# Shaping a minibinder against Neisseria ClpS

This site on ClpS, the Neisseria ATP-dependent Clp protease adapter protein, posed a problem of mixed chemistry. Its helices presented methionines, valines and a leucine beside histidines, while an adjoining loop offered aspartates and backbone groups. A binder had to cover nonpolar surface without leaving buried polar groups short of partners.

Target sequence: MGHAMTAQHQSDTLLHRLNTLPPKRYGVFLLNDDYTTMEFVVEILTEIFMLGQEQAVAVMLSVHHEGKGLCGTYTRDIAQTKQQQVMQRAKAEGHPLQCIVEEI

Starting binder, 83 residues: SPEEAAKVIGFYRAFGNFKIPRRLQEIIENAGSEEEAYRLVREEAIRHAVEQGESREEAERKAEENRENIAAYVRLEMRLRDQ

Modelled complex:
Amino acid sequence: MGHAMTAQHQSDTLLHRLNTLPPKRYGVFLLNDDYTTMEFVVEILTEIFMLGQEQAVAVMLSVHHEGKGLCGTYTRDIAQTKQQQVMQRAKAEGHPLQCIVEEI
Amino acid sequence: SPEEAAKVIGFYRAFGNFKIPRRLQEIIENAGSEEEAYRLVREEAIRHAVEQGESREEAERKAEENRENIAAYVRLEMRLRDQ
Repeated sequence: MGHAMTAQHQSDTLLHRLNTLPPKRYGVFLLNDDYTTMEFVVEILTEIFMLGQEQAVAVMLSVHHEGKGLCGTYTRDIAQTKQQQVMQRAKAEGHPLQCIVEEI
Repeated sequence: SPEEAAKVIGFYRAFGNFKIPRRLQEIIENAGSEEEAYRLVREEAIRHAVEQGESREEAERKAEENRENIAAYVRLEMRLRDQ
């Protein structure tokens, strides 16, 4: 005896599929400016984003050539935390560095 | 490579804020050879260091001490340009 799914069973199945979708991903980017020192940028990339030297160079080059550089990709809450850490440290050390979060 | 990246970071630490890369990008774009790019980047790094308050003599000594780091920066940027 075959069983047709009821509207309530179809609704429950749909909700399960939505709940198993991967979380959205967000990129954290540094923006170009004329005054932030490269030493500070290296510190940010290594201490907050845990990048190695090759990754740090790649980000700095992207900032210079493209106007922004991707520091890492995270879930929304982690990306916002990373952005806040950068902005707080830049303010504390007097750098105009800007850091943004964008869905990718 | 990690060794080349360390040299590029060394160049940035010796000479850099975000302002100098804009000047350097024009040099790299217009250079006819890696040797020409090296000479022009070295001179611009010295000029920038003087603008930041170093004596010309100090900036030239720093450029000589960092000649490998300058070369690594030039190699990387020329390679990226020529892709």

All structures and outcomes here were predicted by a model, and none was tested experimentally.

Initially, the binder's first helix lay against the target's helices, its second reached the loop, and its fourth met target Leu61 and His65. Each mutant was made from, and compared with, the best binder so far, called the working design. Mutations were always in the binder.

## Asn17Phe/Phe18Trp

Binder Asn17, in a loop, grazed target Asp34, Thr36 and Met38. Phe18, in helix 2, nestled among target Asn32, Thr36, Met38, Val41, Val63 and Leu97, with a backbone hydrogen bond to Thr36. Predicted binding was far weaker for the mutant, which could not be placed reliably on the target. Added bulk may have disrupted the fit, but neither mutation could be blamed individually.

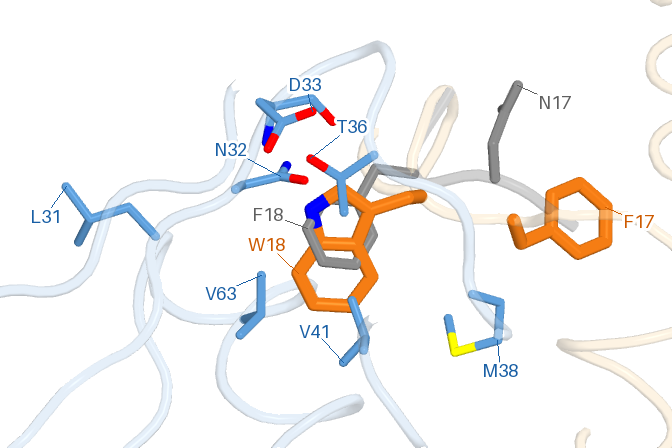
Asn17Phe/Phe18Trp near target Asn32, Thr36, Met38 and Val63, with old side chains gray, new ones orange and target residues blue. In every panel, a dashed line is a polar contact in that particular model; the text goes by what most predictions agree on, which may be fewer bonds.

## Glu77Pro/Leu80Met

In helix 4, Glu77 hydrogen-bonded to target His65, and Leu80 brushed target Leu61. This mutant came out behind in the prediction. Pro77 rested on Leu61 without the histidine bond, Met80 skimmed target Ser62 and Glu66, and binder Phe18 lost its hold on target Thr36. Proline lacks an amide hydrogen and may also have distorted the helix.

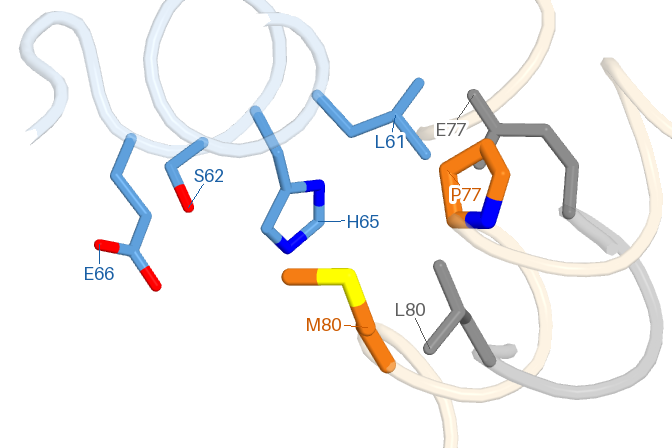
Glu77Pro/Leu80Met beside target Leu61, Ser62, His65 and Glu66.

## Ile9Tyr/Glu77Ser

Ile9, in helix 1, lay against target Val42, Gln53 and Val57, while Glu77 bonded to target His65. Predicted affinity fell. Ser77 still bonded to the histidine, but Tyr9 retained only Val42. Despite some new packing elsewhere, binder Phe18 lost its backbone bond, suggesting that the mutations together had shifted the binder.

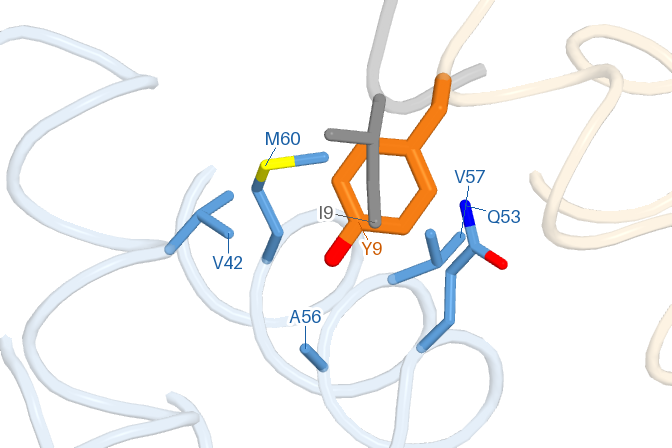
Ile9Tyr with target Val42, Gln53 and Val57.

## Glu77Asp

This mutation shortened the binder's partner for target His65 by a methylene group, and the predicted effect was negative. Asp77 kept the hydrogen bond, and binder Tyr12 even gained one to target His64, so the contacts did not explain the loss. Glutamate's longer reach may have allowed better geometry.

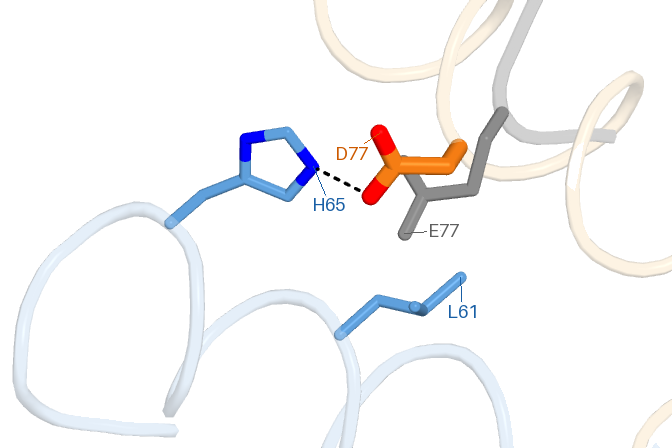
Glu77Asp next to target Leu61 and His65.

## Asn69Phe

Asn69, in helix 4, had no lasting contact with the target. Its replacement was predicted to be neutral and was not kept. Phe69 also stayed clear of ClpS, so its nonpolar surface presumably had nothing on the target to cover.

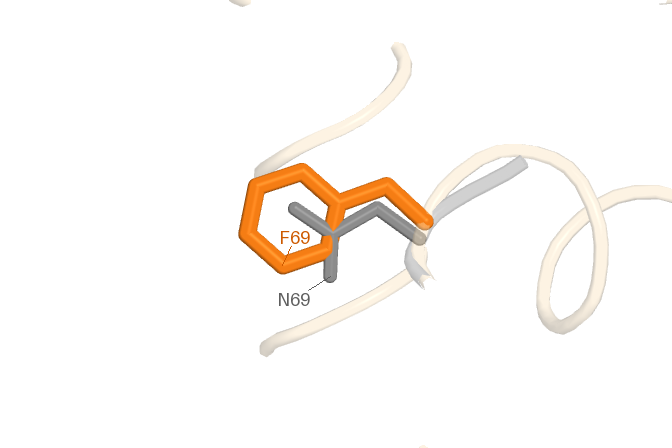
Asn69Phe, with no target residue near enough to draw.

## Pro2Ala

At the start of helix 1, Pro2 lightly touched target Gln53 and Glu54. Predicted affinity was essentially unchanged, and proline stayed. Ala2 made a backbone hydrogen bond to Glu54, but such a bond at an exposed chain end probably gained little over bonding to water.

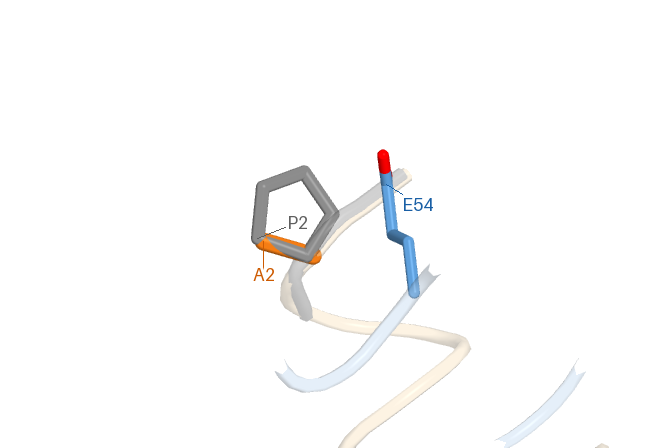
Pro2Ala alongside target Glu54.

## Asn17Val

Asn17 made only glancing contact with target Asp34, Thr36 and Met38. With valine there, predicted affinity fell sharply, and no dependable binding arrangement emerged. Such light contacts could hardly account for this. Asparagine can adopt backbone angles that most residues disfavor, so it may have shaped the loop leading into binder Phe18.

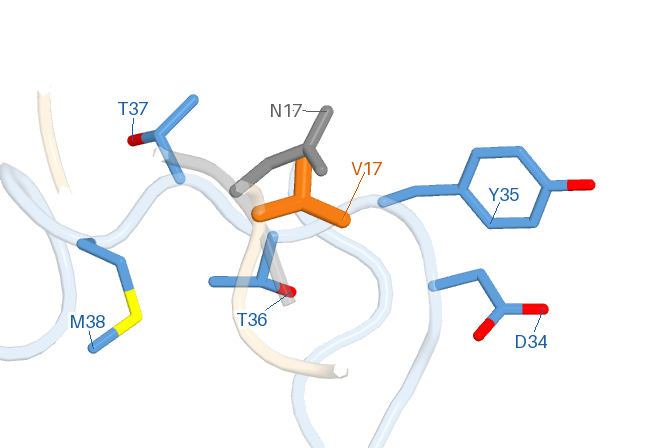
Asn17Val beside the target stretch from Asp34 to Met38.

## Ala5Met/Phe18Leu

Ala5, in helix 1, sat against target Gln53 and Glu54, and Phe18 occupied the pocket lined by target Met38, Val41 and Val63. The pair was predicted to be deleterious. Met5 additionally reached target Val57, but Leu18 held only target Thr36. Leucine probably filled the pocket less well than an aromatic ring, although its effect was not isolated.

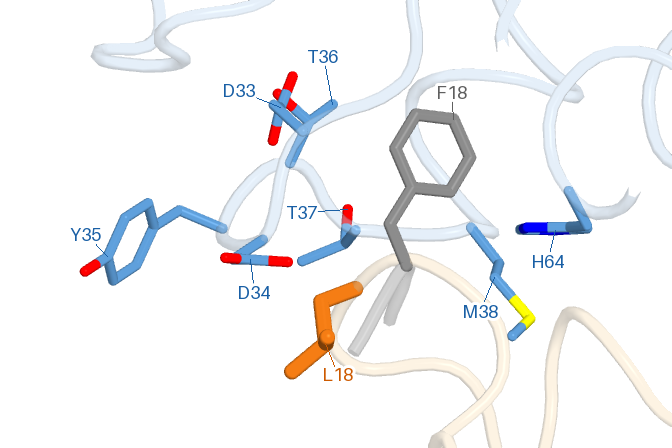
Phe18Leu with target Asp34, Thr36, Met38 and His64.

## Ile20Phe

Ile20, in helix 2, made no persistent target contact. The mutant came out ahead in the prediction and became the working design. Phe20 did not engage ClpS either, but other binder residues did: Tyr12 bonded to target His64, Arg13 leaned on target Val42, and Gly16 formed a backbone bond with target Met38. The ring may have adjusted the binder's internal packing and so presented these residues better.

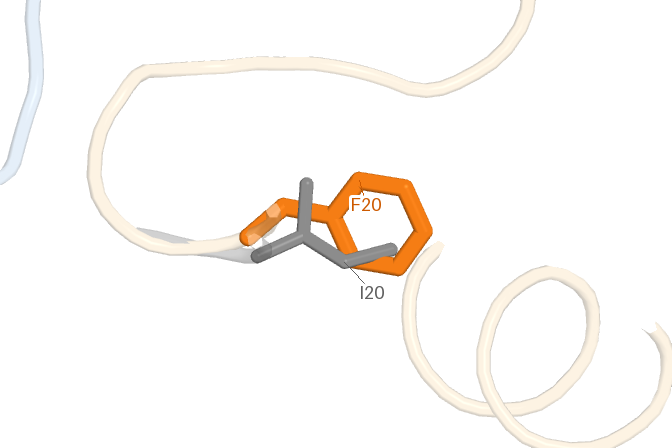
Ile20Phe, with no target residue within drawing distance.

## Ile9Thr

Ile9 covered the patch formed by target Val42, Gln53 and Val57. The predicted effect of threonine was strongly negative, and the model found no convincing placement for the binder. Threonine is branched like isoleucine but smaller and polar, so it probably covered the valines poorly and brought a hydroxyl into nonpolar surroundings.

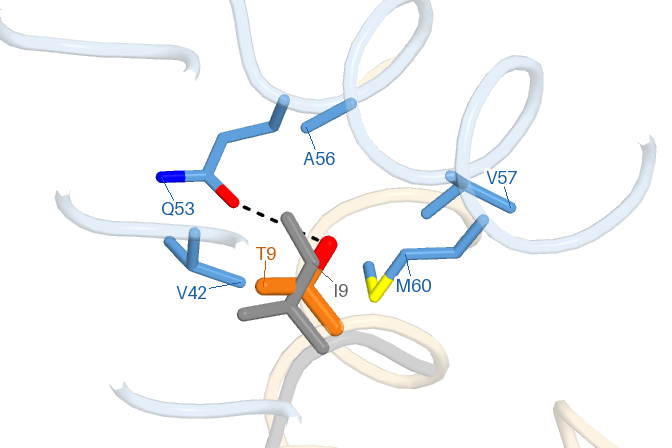
Ile9Thr among target Val42, Gln53, Ala56 and Val57.

## Asn17Thr/Pro21Ser

Asn17 skirted the target from Asp34 to Met38, and Pro21, in helix 2, rested on target His64. Predicted binding was weaker. Thr17 met target Thr37 and Ser21 hydrogen-bonded to His64, while binder Arg22 lost its bond to target Asn32. Altered loop geometry may have outweighed the new contacts, though either mutation could have been responsible.

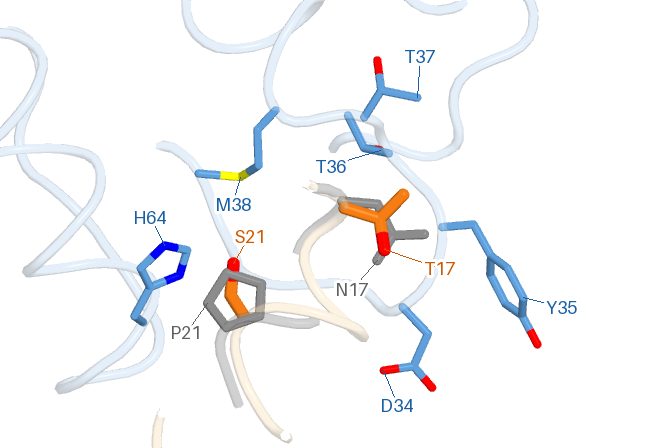
Asn17Thr/Pro21Ser near target Thr37, Met38 and His64.

## Arg22Phe/Leu76Gln

Arg22, in helix 2, formed a salt bridge with target Asp34 and a hydrogen bond with target Asn32. Leu76, in helix 4, lay on target Leu61. The mutant came out far behind in the prediction. Phe22 found no stable partner, Gln76 remained against Leu61, and binder Tyr12 lost its bond to target His64. Removing a charge pair and making a nonpolar contact polar could both have contributed.

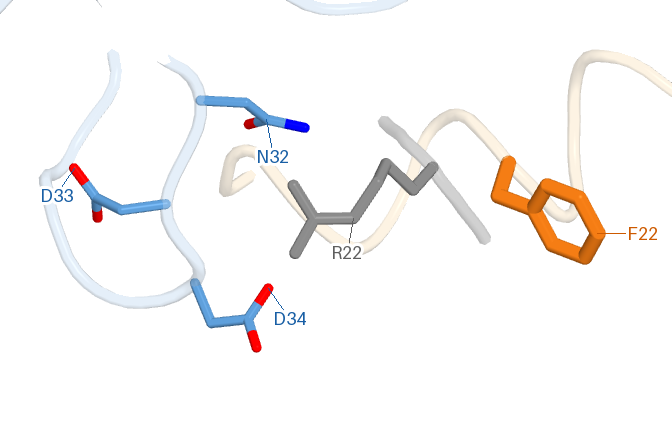
Arg22Phe by target Asn32, Asp33 and Asp34.

## Asn17Phe/Phe18Asp

Asn17 lay loosely along the target loop, while Phe18 reached from that loop to target Met38, Val41 and Val63. Predicted affinity dropped steeply, leaving no trustworthy model of the complex. Burying a carboxylate among nonpolar groups is costly, but losing Asn17 might have been damaging enough alone.

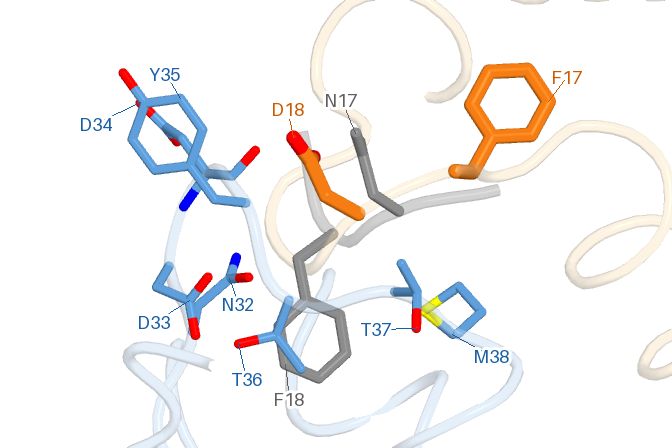
Asn17Phe/Phe18Asp laid onto the earlier design's pose, near target Asn32 through Met38.

## Pro21Leu/Ala63Val

Pro21 touched target His64, whereas binder Ala63, in helix 4, had no regular target partner. Predicted binding was much stronger, and both mutations joined Phe20 in the working design. Leu21 spanned target Met38 and His64, while binder Val63 stayed off the interface. Binder Lys19 gained a backbone bond to target Asp34, although binder Tyr12 let go of His64 and binder Ser1 of target Glu54. Leucine plausibly covered the methionine better, but an indirect contribution from the new valine could not be excluded.

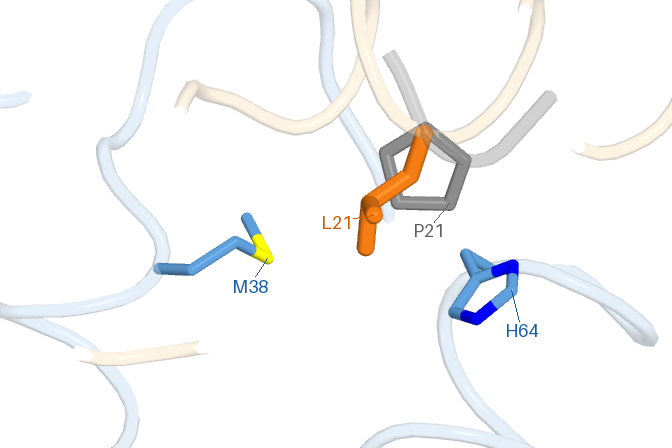
Pro21Leu with target Met38 and His64.

## Ile9Leu/Tyr12Phe

In helix 1, Ile9 contacted target Val42, Gln53, Ala56 and Val57, and Tyr12 lay on target Met38 and Met60, with a backbone bond to Glu39. The mutant finished about level in the prediction and was not adopted. Both new side chains kept those packing partners, though the backbone bonds to target Glu39 and Thr36 disappeared and binder Asn17 bonded to target Asp34. Similar nonpolar side chains apparently sufficed.

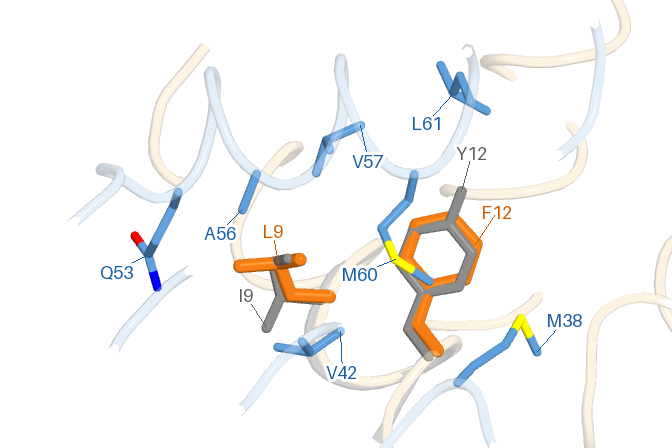
Ile9Leu/Tyr12Phe against target Met38, Val42, Val57 and Met60.

## Tyr12Phe/Phe18Trp

Tyr12 covered target Met38 and Met60, and Phe18 sat between the target's loop and its Met38, Val41 and Val63. The predicted effect was neutral, so the working design stood. Phe12 preserved tyrosine's contacts and Trp18 extended to target Met60 and His64, but binder Gln25 lost target His65. Gains and losses may have cancelled. Tryptophan's fit here cast suspicion on Asn17Phe in the first mutant, although the surrounding sequence differed.

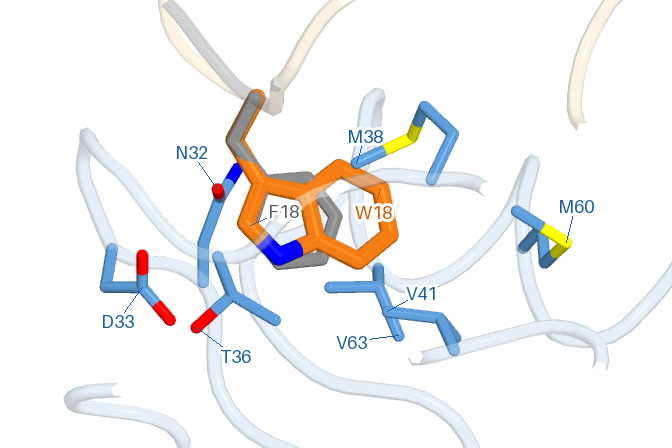
Phe18Trp amid target Thr36, Met38, Val41, Met60 and Val63.

## Arg22Lys

Arg22 was paired with target Asp34. Predicted affinity held roughly steady with lysine, and arginine was retained. Lys22 made the same salt bridge, suggesting that positive charge mattered more than the shape of the group carrying it.

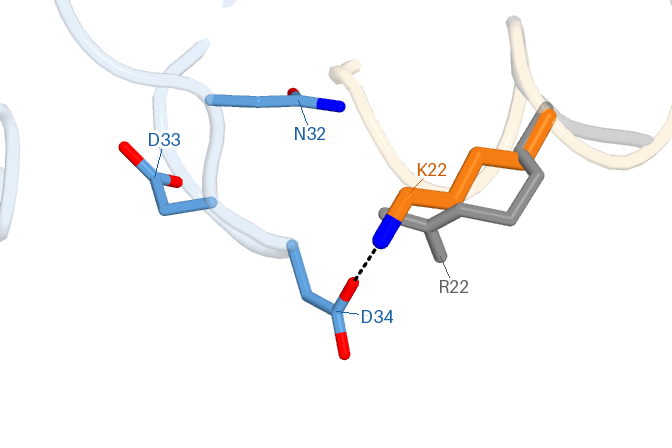
Arg22Lys near target Asn32, Asp33 and Asp34.

## The resulting design and what the predictions favored

The best design overall carried Ile20Phe/Pro21Leu/Ala63Val. It came out far ahead of the starting binder in the prediction, with a confidently modelled interface.

Final sequence: SPEEAAKVIGFYRAFGNFKFLRRLQEIIENAGSEEEAYRLVREEAIRHAVEQGESREEAERKVEENRENIAAYVRLEMRLRDQ

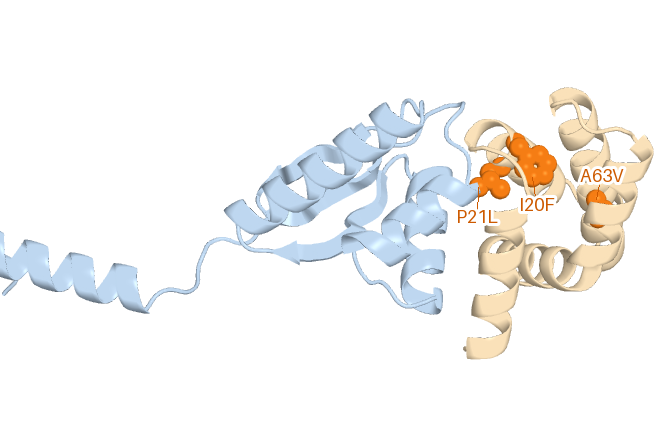
The whole final complex, with the target pale blue, the binder pale orange and side chains that differ from the start as orange spheres.

The predictions favored a nonpolar center built around an aromatic residue at binder position 18, in the pocket by target Met38, Val41 and Val63. Isoleucine or leucine suited position 9, and tyrosine or phenylalanine suited position 12. Leucine at 21, tested only together with valine at binder position 63, extended this surface, while phenylalanine at 20 seemed to help indirectly.

Around that center, the favored binder kept asparagine at 17, backbone bonds to the target's Asp34 to Met38 stretch, and a positive side chain at 22 facing Asp34. It also kept leucine at 76 against target Leu61 and glutamate at 77 facing target His65.

The predictions argued against a small polar residue at 9, valine at 17 and a shorter acid at 77. On evidence from paired mutations only, they also discouraged other replacements of Asn17, tyrosine at 9, nonaromatic residues at 18, loss of charge at 22, glutamine at 76, and proline or serine at 77.